User: The target is a ubiquitin-like protease family profile domain-containing protein from Eurotiomycetidae, and the binder is a nanobody.

Target sequence: MASHSMSREDIAKQYENYSIYVMLSSRGANPGFHWGIFIPTKTPDGHLWHATNREGGWKLDQRPSKNVPYSLSLVLAHKIGSVNNANWQTCIDTLNGIPAGPHPSPNTGETFSCRTWVKDAIIALEKNGIITLSKSIARIEETLLDAAAGYKDDVEVGGKIAKVKNSQI

Starting nanobody: QWQLVESGGGLVQAGGSLRLSCTASGFTISSYIAGWYRQTAGNEREWVAFIRRKGYIVYADSVKGRFTISRDNAKNTVYLQMNSLKPEDTAVYYCATEDPLMFGQFSWGQGTPVTVSS

Structure prediction before any mutation:
Amino acid sequence: MASHSMSREDIAKQYENYSIYVMLSSRGANPGFHWGIFIPTKTPDGHLWHATNREGGWKLDQRPSKNVPYSLSLVLAHKIGSVNNANWQTCIDTLNGIPAGPHPSPNTGETFSCRTWVKDAIIALEKNGIITLSKSIARIEETLLDAAAGYKDDVEVGGKIAKVKNSQI
Amino acid sequence: QWQLVESGGGLVQAGGSLRLSCTASGFTISSYIAGWYRQTAGNEREWVAFIRRKGYIVYADSVKGRFTISRDNAKNTVYLQMNSLKPEDTAVYYCATEDPLMFGQFSWGQGTPVTVSS
Repeated sequence: MASHSMSREDIAKQYENYSIYVMLSSRGANPGFHWGIFIPTKTPDGHLWHATNREGGWKLDQRPSKNVPYSLSLVLAHKIGSVNNANWQTCIDTLNGIPAGPHPSPNTGETFSCRTWVKDAIIALEKNGIITLSKSIARIEETLLDAAAGYKDDVEVGGKIAKVKNSQI
Repeated sequence: QWQLVESGGGLVQAGGSLRLSCTASGFTISSYIAGWYRQTAGNEREWVAFIRRKGYIVYADSVKGRFTISRDNAKNTVYLQMNSLKPEDTAVYYCATEDPLMFGQFSWGQGTPVTVSS
């Protein structure tokens, strides 16, 4: 059964409110993925963070969103942790404080991109006690890319909706 | 700047047909997911049909069998052929492409009204 036969309600139910998701979208004809962080607050509504250079320079685009779970480009949403009332503001402040380039990642040395922004954000979330990581950031990246790797064409060609994974990474 | 321009809307009797066109400028439409939404007064836009970069097509159940989406890459244009139109198809039809850098944010045209009289 193609995932586009799922109702919008069924799609929204796959997400857990106040879980933190890494979101990987297909970049159309371009290789690789666009990376972001989404925290649903009342599914499908939530808040999105990602670095973007659509307007000629890197900036953090952070905003409430009503449509992220329904994105036709989305390939993978993978839970990396959760927030509660006690640490919600610290999580928001942490994410909003991650520089959106243009300099290389202070954690990995890599040239700045949406991917390195998310990797720096994951590291900062752990440093600030929001999430707990059982793997290095390099292994987390590999896990996310492996989970997404074979599914991109199912979304792009097969019309399936994104894979949502709620197991801890 | 990315722009999408729709045309082809109008008034039509139930059972009739219309062909909508959407021409893109500033980008190559076939490199993105492109398609059609529609909106009635007081409601959110609802998806109608999409065509993906490799040509895979998805239709909303309410239009399946009656509407056909197609793409002419040489003209940078996406079409919606609407047949067997019903009064409930009355809406403003919007062309959209999904920008993969914006997680479900679409570049939208201005819309083309379609009225189907009974």

How does this design sit on the target?

Expert: It engages mainly through CDR2 and CDR3. With each chain numbered sequentially, binder R52 in CDR2 hydrogen-bonds to the backbone of target L72 and V155. Binder I33, F50, E98 and F106 gather around target L72, while binder F103 in CDR3 nestles among target residues including M23, H34 and L48. These structures, and every effect on binding described here, come from computation rather than measurement.

User: The first round combines E98D, L101F, M102G and F106I. What happens?

Expert: Predicted binding is reduced. In the start, binder E98 hydrogen-bonds to target S71 and S73, the backbones of binder L101 and M102 bond to target H34, H50 and R63, and binder F106 leans on target L72. The variant cannot be placed reliably, so its contacts offer no explanation. The start remains the incumbent, the best design so far.

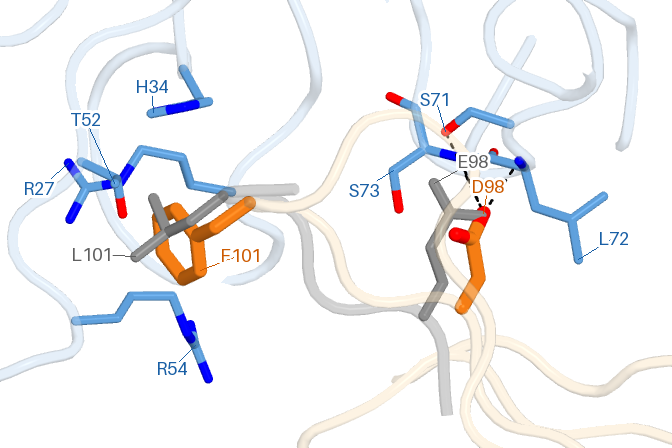
E98D and L101F near target H34, S71 and S73, with old side chains gray, new ones orange and target residues blue. Only one of the repeated predictions is pictured each time, with dashes for its possible hydrogen bonds; the text goes by what most predictions agree on, which may be fewer bonds.

User: What about the single substitution R52V?

Expert: It reduces predicted binding. Arginine donates hydrogen bonds to the backbone of target L72 and V155 and rests against E156, whereas valine only grazes target E156. A short side chain with no donors probably cannot bridge those two stretches of the target.

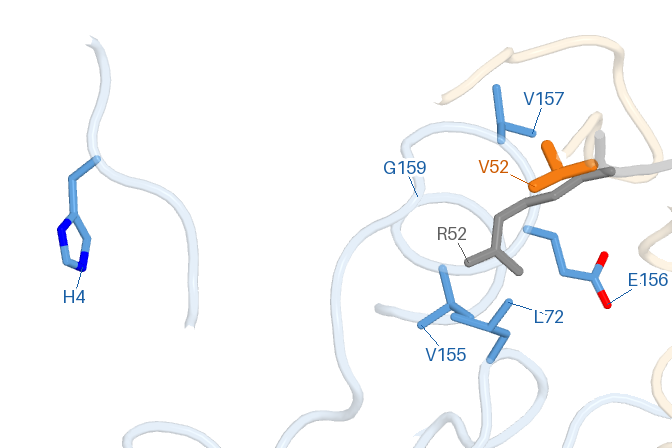
R52V beside target L72, V155 and E156.

User: How does Y56G fare?

Expert: Predicted binding is greatly improved, and this becomes the incumbent. The tyrosine in CDR2 lies against target V157; glycine instead makes a backbone-to-backbone hydrogen bond with target E156. Binder R52 also gains a bond to the backbone of target K160. Removing the ring likely lets the loop come close enough for main-chain pairing.

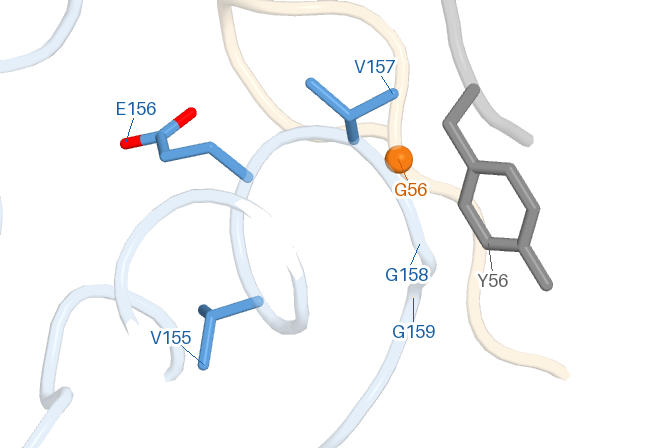
Y56G beside target E156 and V157.

User: And R53S with I57T?

Expert: The pair improves predicted binding, and both are carried forward. In the incumbent, binder R53 bonds to the backbone of target S26 and forms a salt bridge with E156; serine simply sits against target G28. Binder position 57 only brushes target G159 either way. A compact residue may suit position 53, but the contacts do not explain the gain, and neither substitution is isolated.

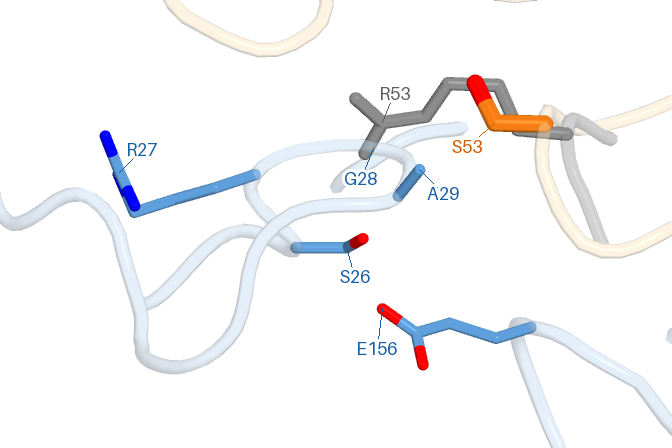
R53S near target S26, G28 and E156.

User: What do S53L, T57R, F103P and Q105L do together?

Expert: They reduce predicted binding. Binder L53 adds contact with target R27, and binder R57 still hardly reaches target G159. Proline gives up most of the packing of binder F103, keeping target H34 and adding a backbone bond to R63. Leucine cannot reproduce the hydrogen bond from binder Q105 to target R63. Which change costs most is unresolved.

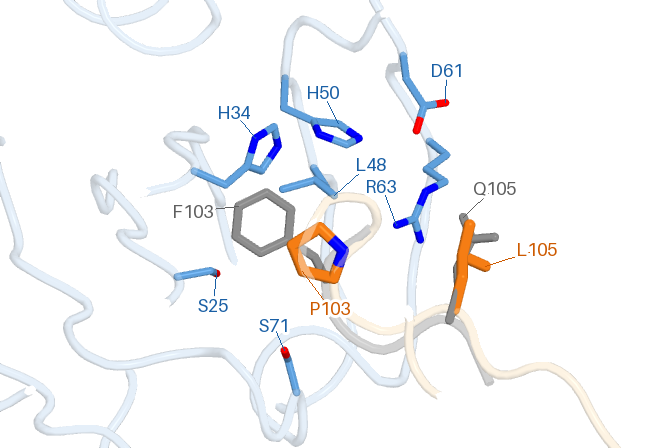
F103P and Q105L near target H34, L48 and R63.

User: Suppose the round is F50S, E98A, P100Q and L101F?

Expert: Predicted binding is greatly reduced, and no dependable arrangement emerges. In the incumbent, binder F50 touches target L72, binder E98 and P100 hydrogen-bond along the target's S71 to S73 loop, and binder L101 meets target R27, H34 and R54. Stripping a ring and a carboxylate from beside that loop plausibly hurts, though the effects cannot be separated.

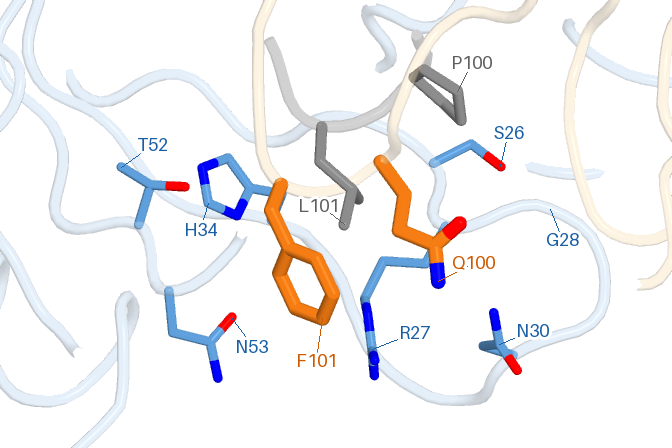
L101F and P100Q near target R27, G28 and H34.

User: What comes of Y32T, G55D, G104S and Q105K?

Expert: This set sharply reduces predicted binding. Binder positions 32 and 55 lose already marginal contacts, while binder S104 gains a bond to the backbone of target N67. Lysine forfeits the hydrogen bond between binder Q105 and target R63. Charge may contribute, since the set puts a lysine near target R63 and an aspartate where glycine skimmed target E156.

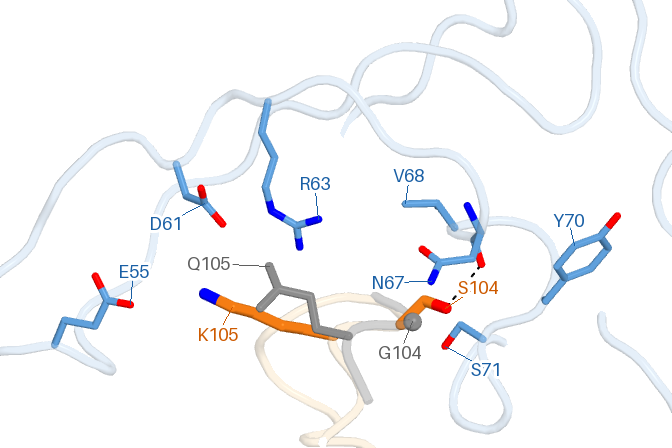
G104S and Q105K near target R63, N67 and S71.

User: How about R52S, T57M, L101Y and F103L?

Expert: Predicted binding is greatly reduced, and the nanobody shifts. Serine replaces the backbone bonds of binder R52 with one to target E156, and binder G56 loses its main-chain pairing. Binder L103 leaves target H34 and H50, both of which binder Y101 touches; binder M57 stays peripheral. Losing the arginine is a likely contributor, given R52V.

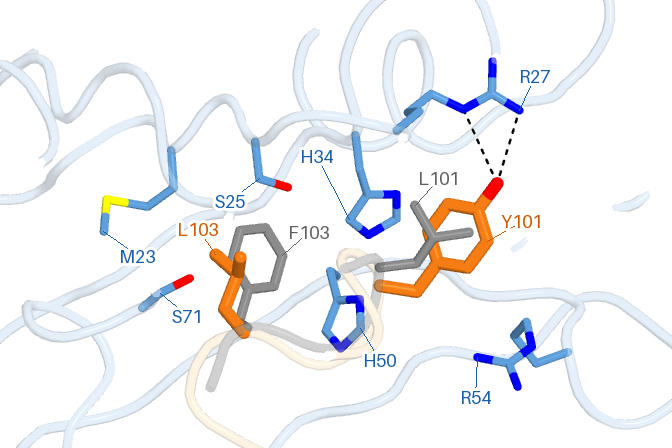
F103L and L101Y near target M23, H34 and H50.

User: What does K54R do alone?

Expert: Predicted binding is essentially unchanged, so the incumbent stays. Binder K54 lies along target E156 and V157, near the like charge of K152. Arginine keeps that packing, reaches target G28 and A29, and forms a salt bridge with D153. The additions bring no evident benefit, perhaps because pairing surface charges means giving up their contact with water.

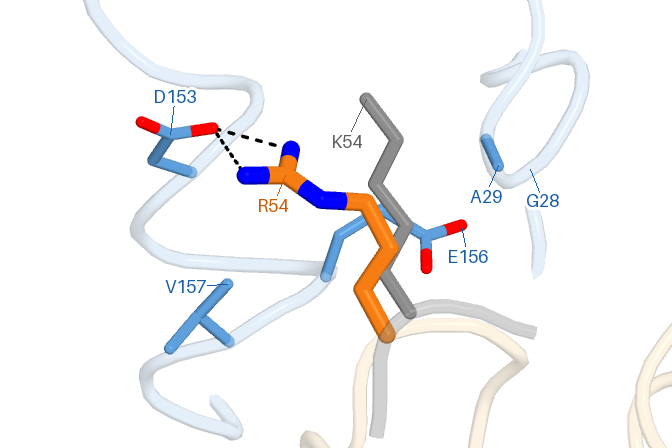
K54R among target A29, D153, E156 and V157.

User: And G56Y, V58I, F103L and G104L?

Expert: Together they greatly reduce predicted binding. The nanobody moves, and tyrosine at binder position 56 trades the backbone bond with target E156 for packing. Binder I58 loosens from target L72 and G159, binder L103 retains only target L48, and binder L104 settles against target N67 and S71. Undoing Y56G probably accounts for part of the loss.

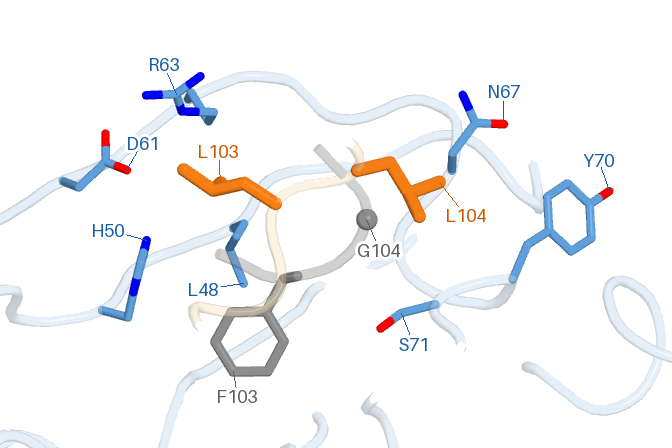
F103L and G104L near target L48, N67 and S71.

User: What happens with F103P by itself?

Expert: It leaves predicted binding about unchanged and is not kept. Phenylalanine contacts target M23, H34, W35, G36, L48 and H50; proline touches H34 and bonds through its backbone to target R63. Binder L101 and M102 each lose a backbone bond. Despite its many neighbours, the ring appears replaceable, which suggests that F103P alone does not explain the fifth round.

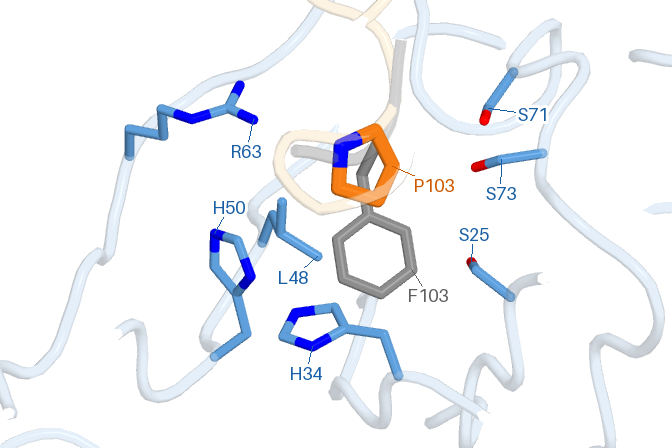
F103P near target H34, L48, H50 and R63.

User: What if K54R and F103P are combined?

Expert: Predicted binding is again roughly unchanged, and the incumbent holds. Binder R54 forms its salt bridge with target D153, while binder P103 touches only target H34 and binder M102 loses its hold on target H50 and R63. Two individually neutral substitutions remain neutral together.

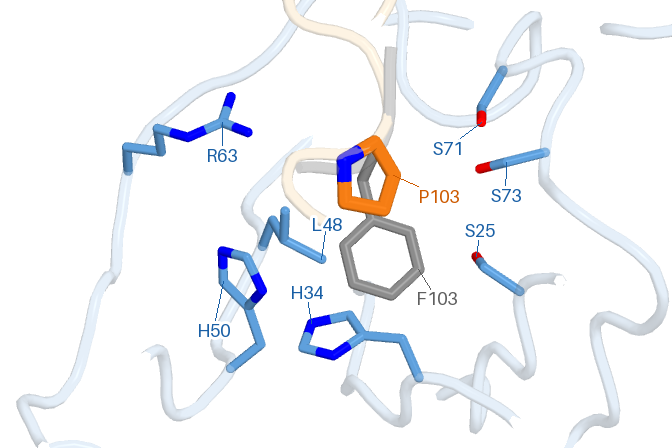
F103P near target S25, H34 and R63.

User: How do R52D and G104N turn out?

Expert: Predicted binding is strongly reduced. Aspartate loses the backbone bonds of binder R52 and puts a negative charge near target E156, and the nanobody changes position. Binder N104 gains contacts with target N67, V68 and S71. The charge reversal is the likelier cause, since backbone carbonyls need donors and aspartate offers none.

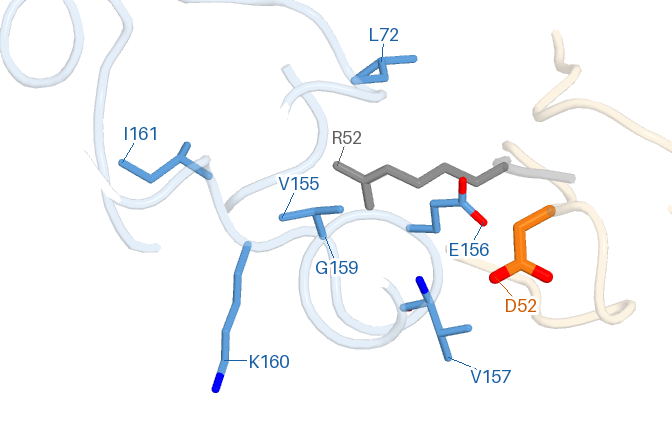
R52D near target L72, V155, E156 and K160.

User: What is the effect of F50Y?

Expert: It greatly reduces predicted binding. Either ring rests on target L72, but with tyrosine, binder R52 loses its bond to target K160, binder G56 its bond to target E156, and binder V58 its contact with target L72. Gains elsewhere do not compensate. The added hydroxyl seems to disturb the close seating of CDR2.

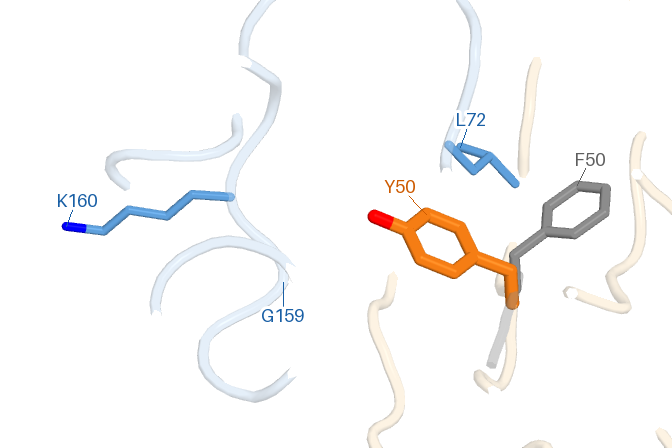
F50Y beside target L72, G159 and K160.

User: What about R52K, G56Y, E98F and L101T?

Expert: Predicted binding is greatly reduced, with no trustworthy placement to inspect. All four original residues make hydrogen bonds: binder R52 and G56 around target V155 and E156, binder E98 to target S71 and L72, and binder L101 to target H34. Earlier rounds cast suspicion on positions 52 and 56, but this one isolates nothing.

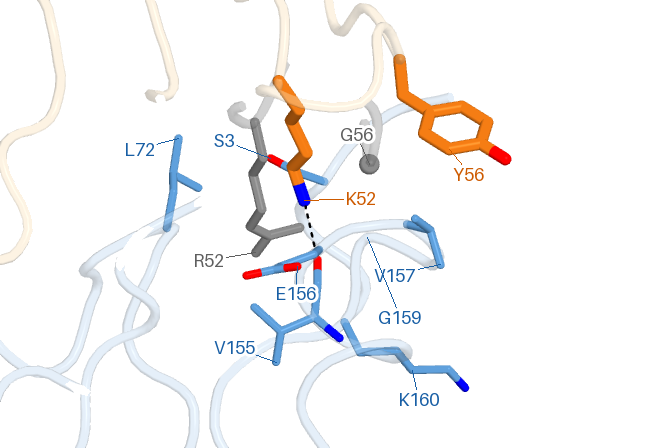
R52K and G56Y near target L72, V155 and E156.

User: And S53P, K54R, M102D and F103P?

Expert: Predicted binding is improved, making this the incumbent. Binder M102 touches target H50 and bonds through its backbone to R63; aspartate instead forms salt bridges with target R54 and R63, despite nearby target D61. Binder P53 keeps serine's contact with target G28, binder R54 pairs with target D153 and E156, and binder P103 exchanges the ring's packing for a backbone bond to target R63.

Since K54R with F103P is neutral, the gain probably involves M102D, S53P or both. An acid suits the two target arginines, and proline may stiffen CDR2, but neither is tested alone.

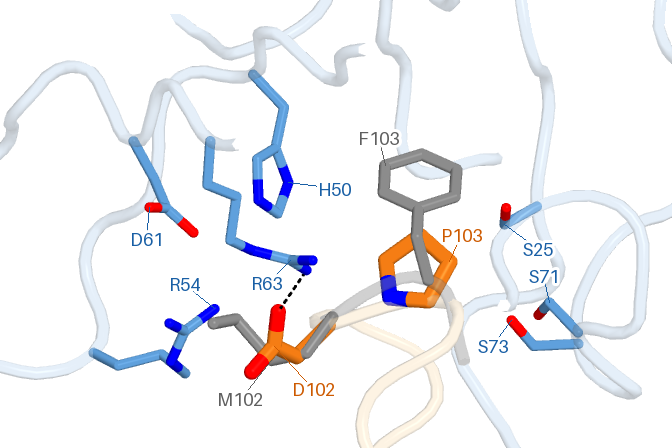
F103P and M102D near target H50, R54, D61 and R63.

User: Which design is best overall?

Expert: That incumbent, whose predicted binding is greatly improved over the start. It carries R53P, K54R, Y56G, I57T, M102D and F103P.

Final nanobody: QWQLVESGGGLVQAGGSLRLSCTASGFTISSYIAGWYRQTAGNEREWVAFIRPRGGTVYADSVKGRFTISRDNAKNTVYLQMNSLKPEDTAVYYCATEDPLDPGQFSWGQGTPVTVSS

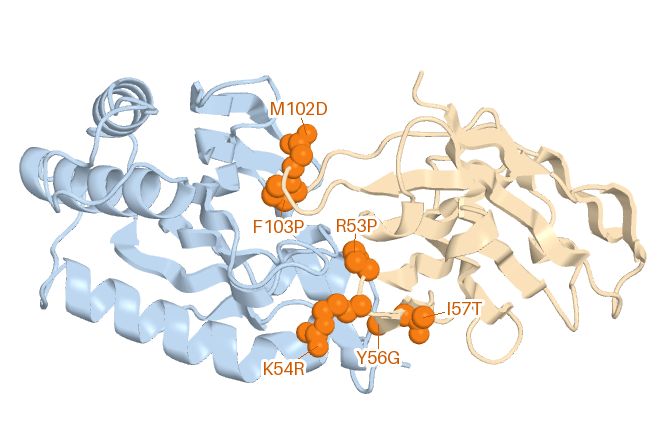
The final complex, with the target pale blue, the binder pale orange and side chains that differ from the start as orange spheres.

User: What does this target want from a binder?

Expert: The predictions favor a CDR2 seated tightly against the target's backbone. The clearest evidence is for arginine at binder position 52, bonding to target L72, V155 and K160; glycine at 56, pairing with target E156; and phenylalanine at 50, which joins binder I33 and V58 around target L72.

With support only from grouped substitutions, they also favor a compact residue at binder position 53, glutamate at 98 for the target's S71 loop, leucine at 101 beside target H34, aspartate at 102 between target R54 and R63, and glutamine at 105 for target R63. Binder position 54 accepts lysine or arginine, and 103 accepts phenylalanine or proline.

They disfavor a short or acidic residue at binder position 52 and tyrosine at 50 or 56. Extra contacts elsewhere do not rescue predicted binding in the variants that lose the CDR2 hydrogen bonds to the target's backbone.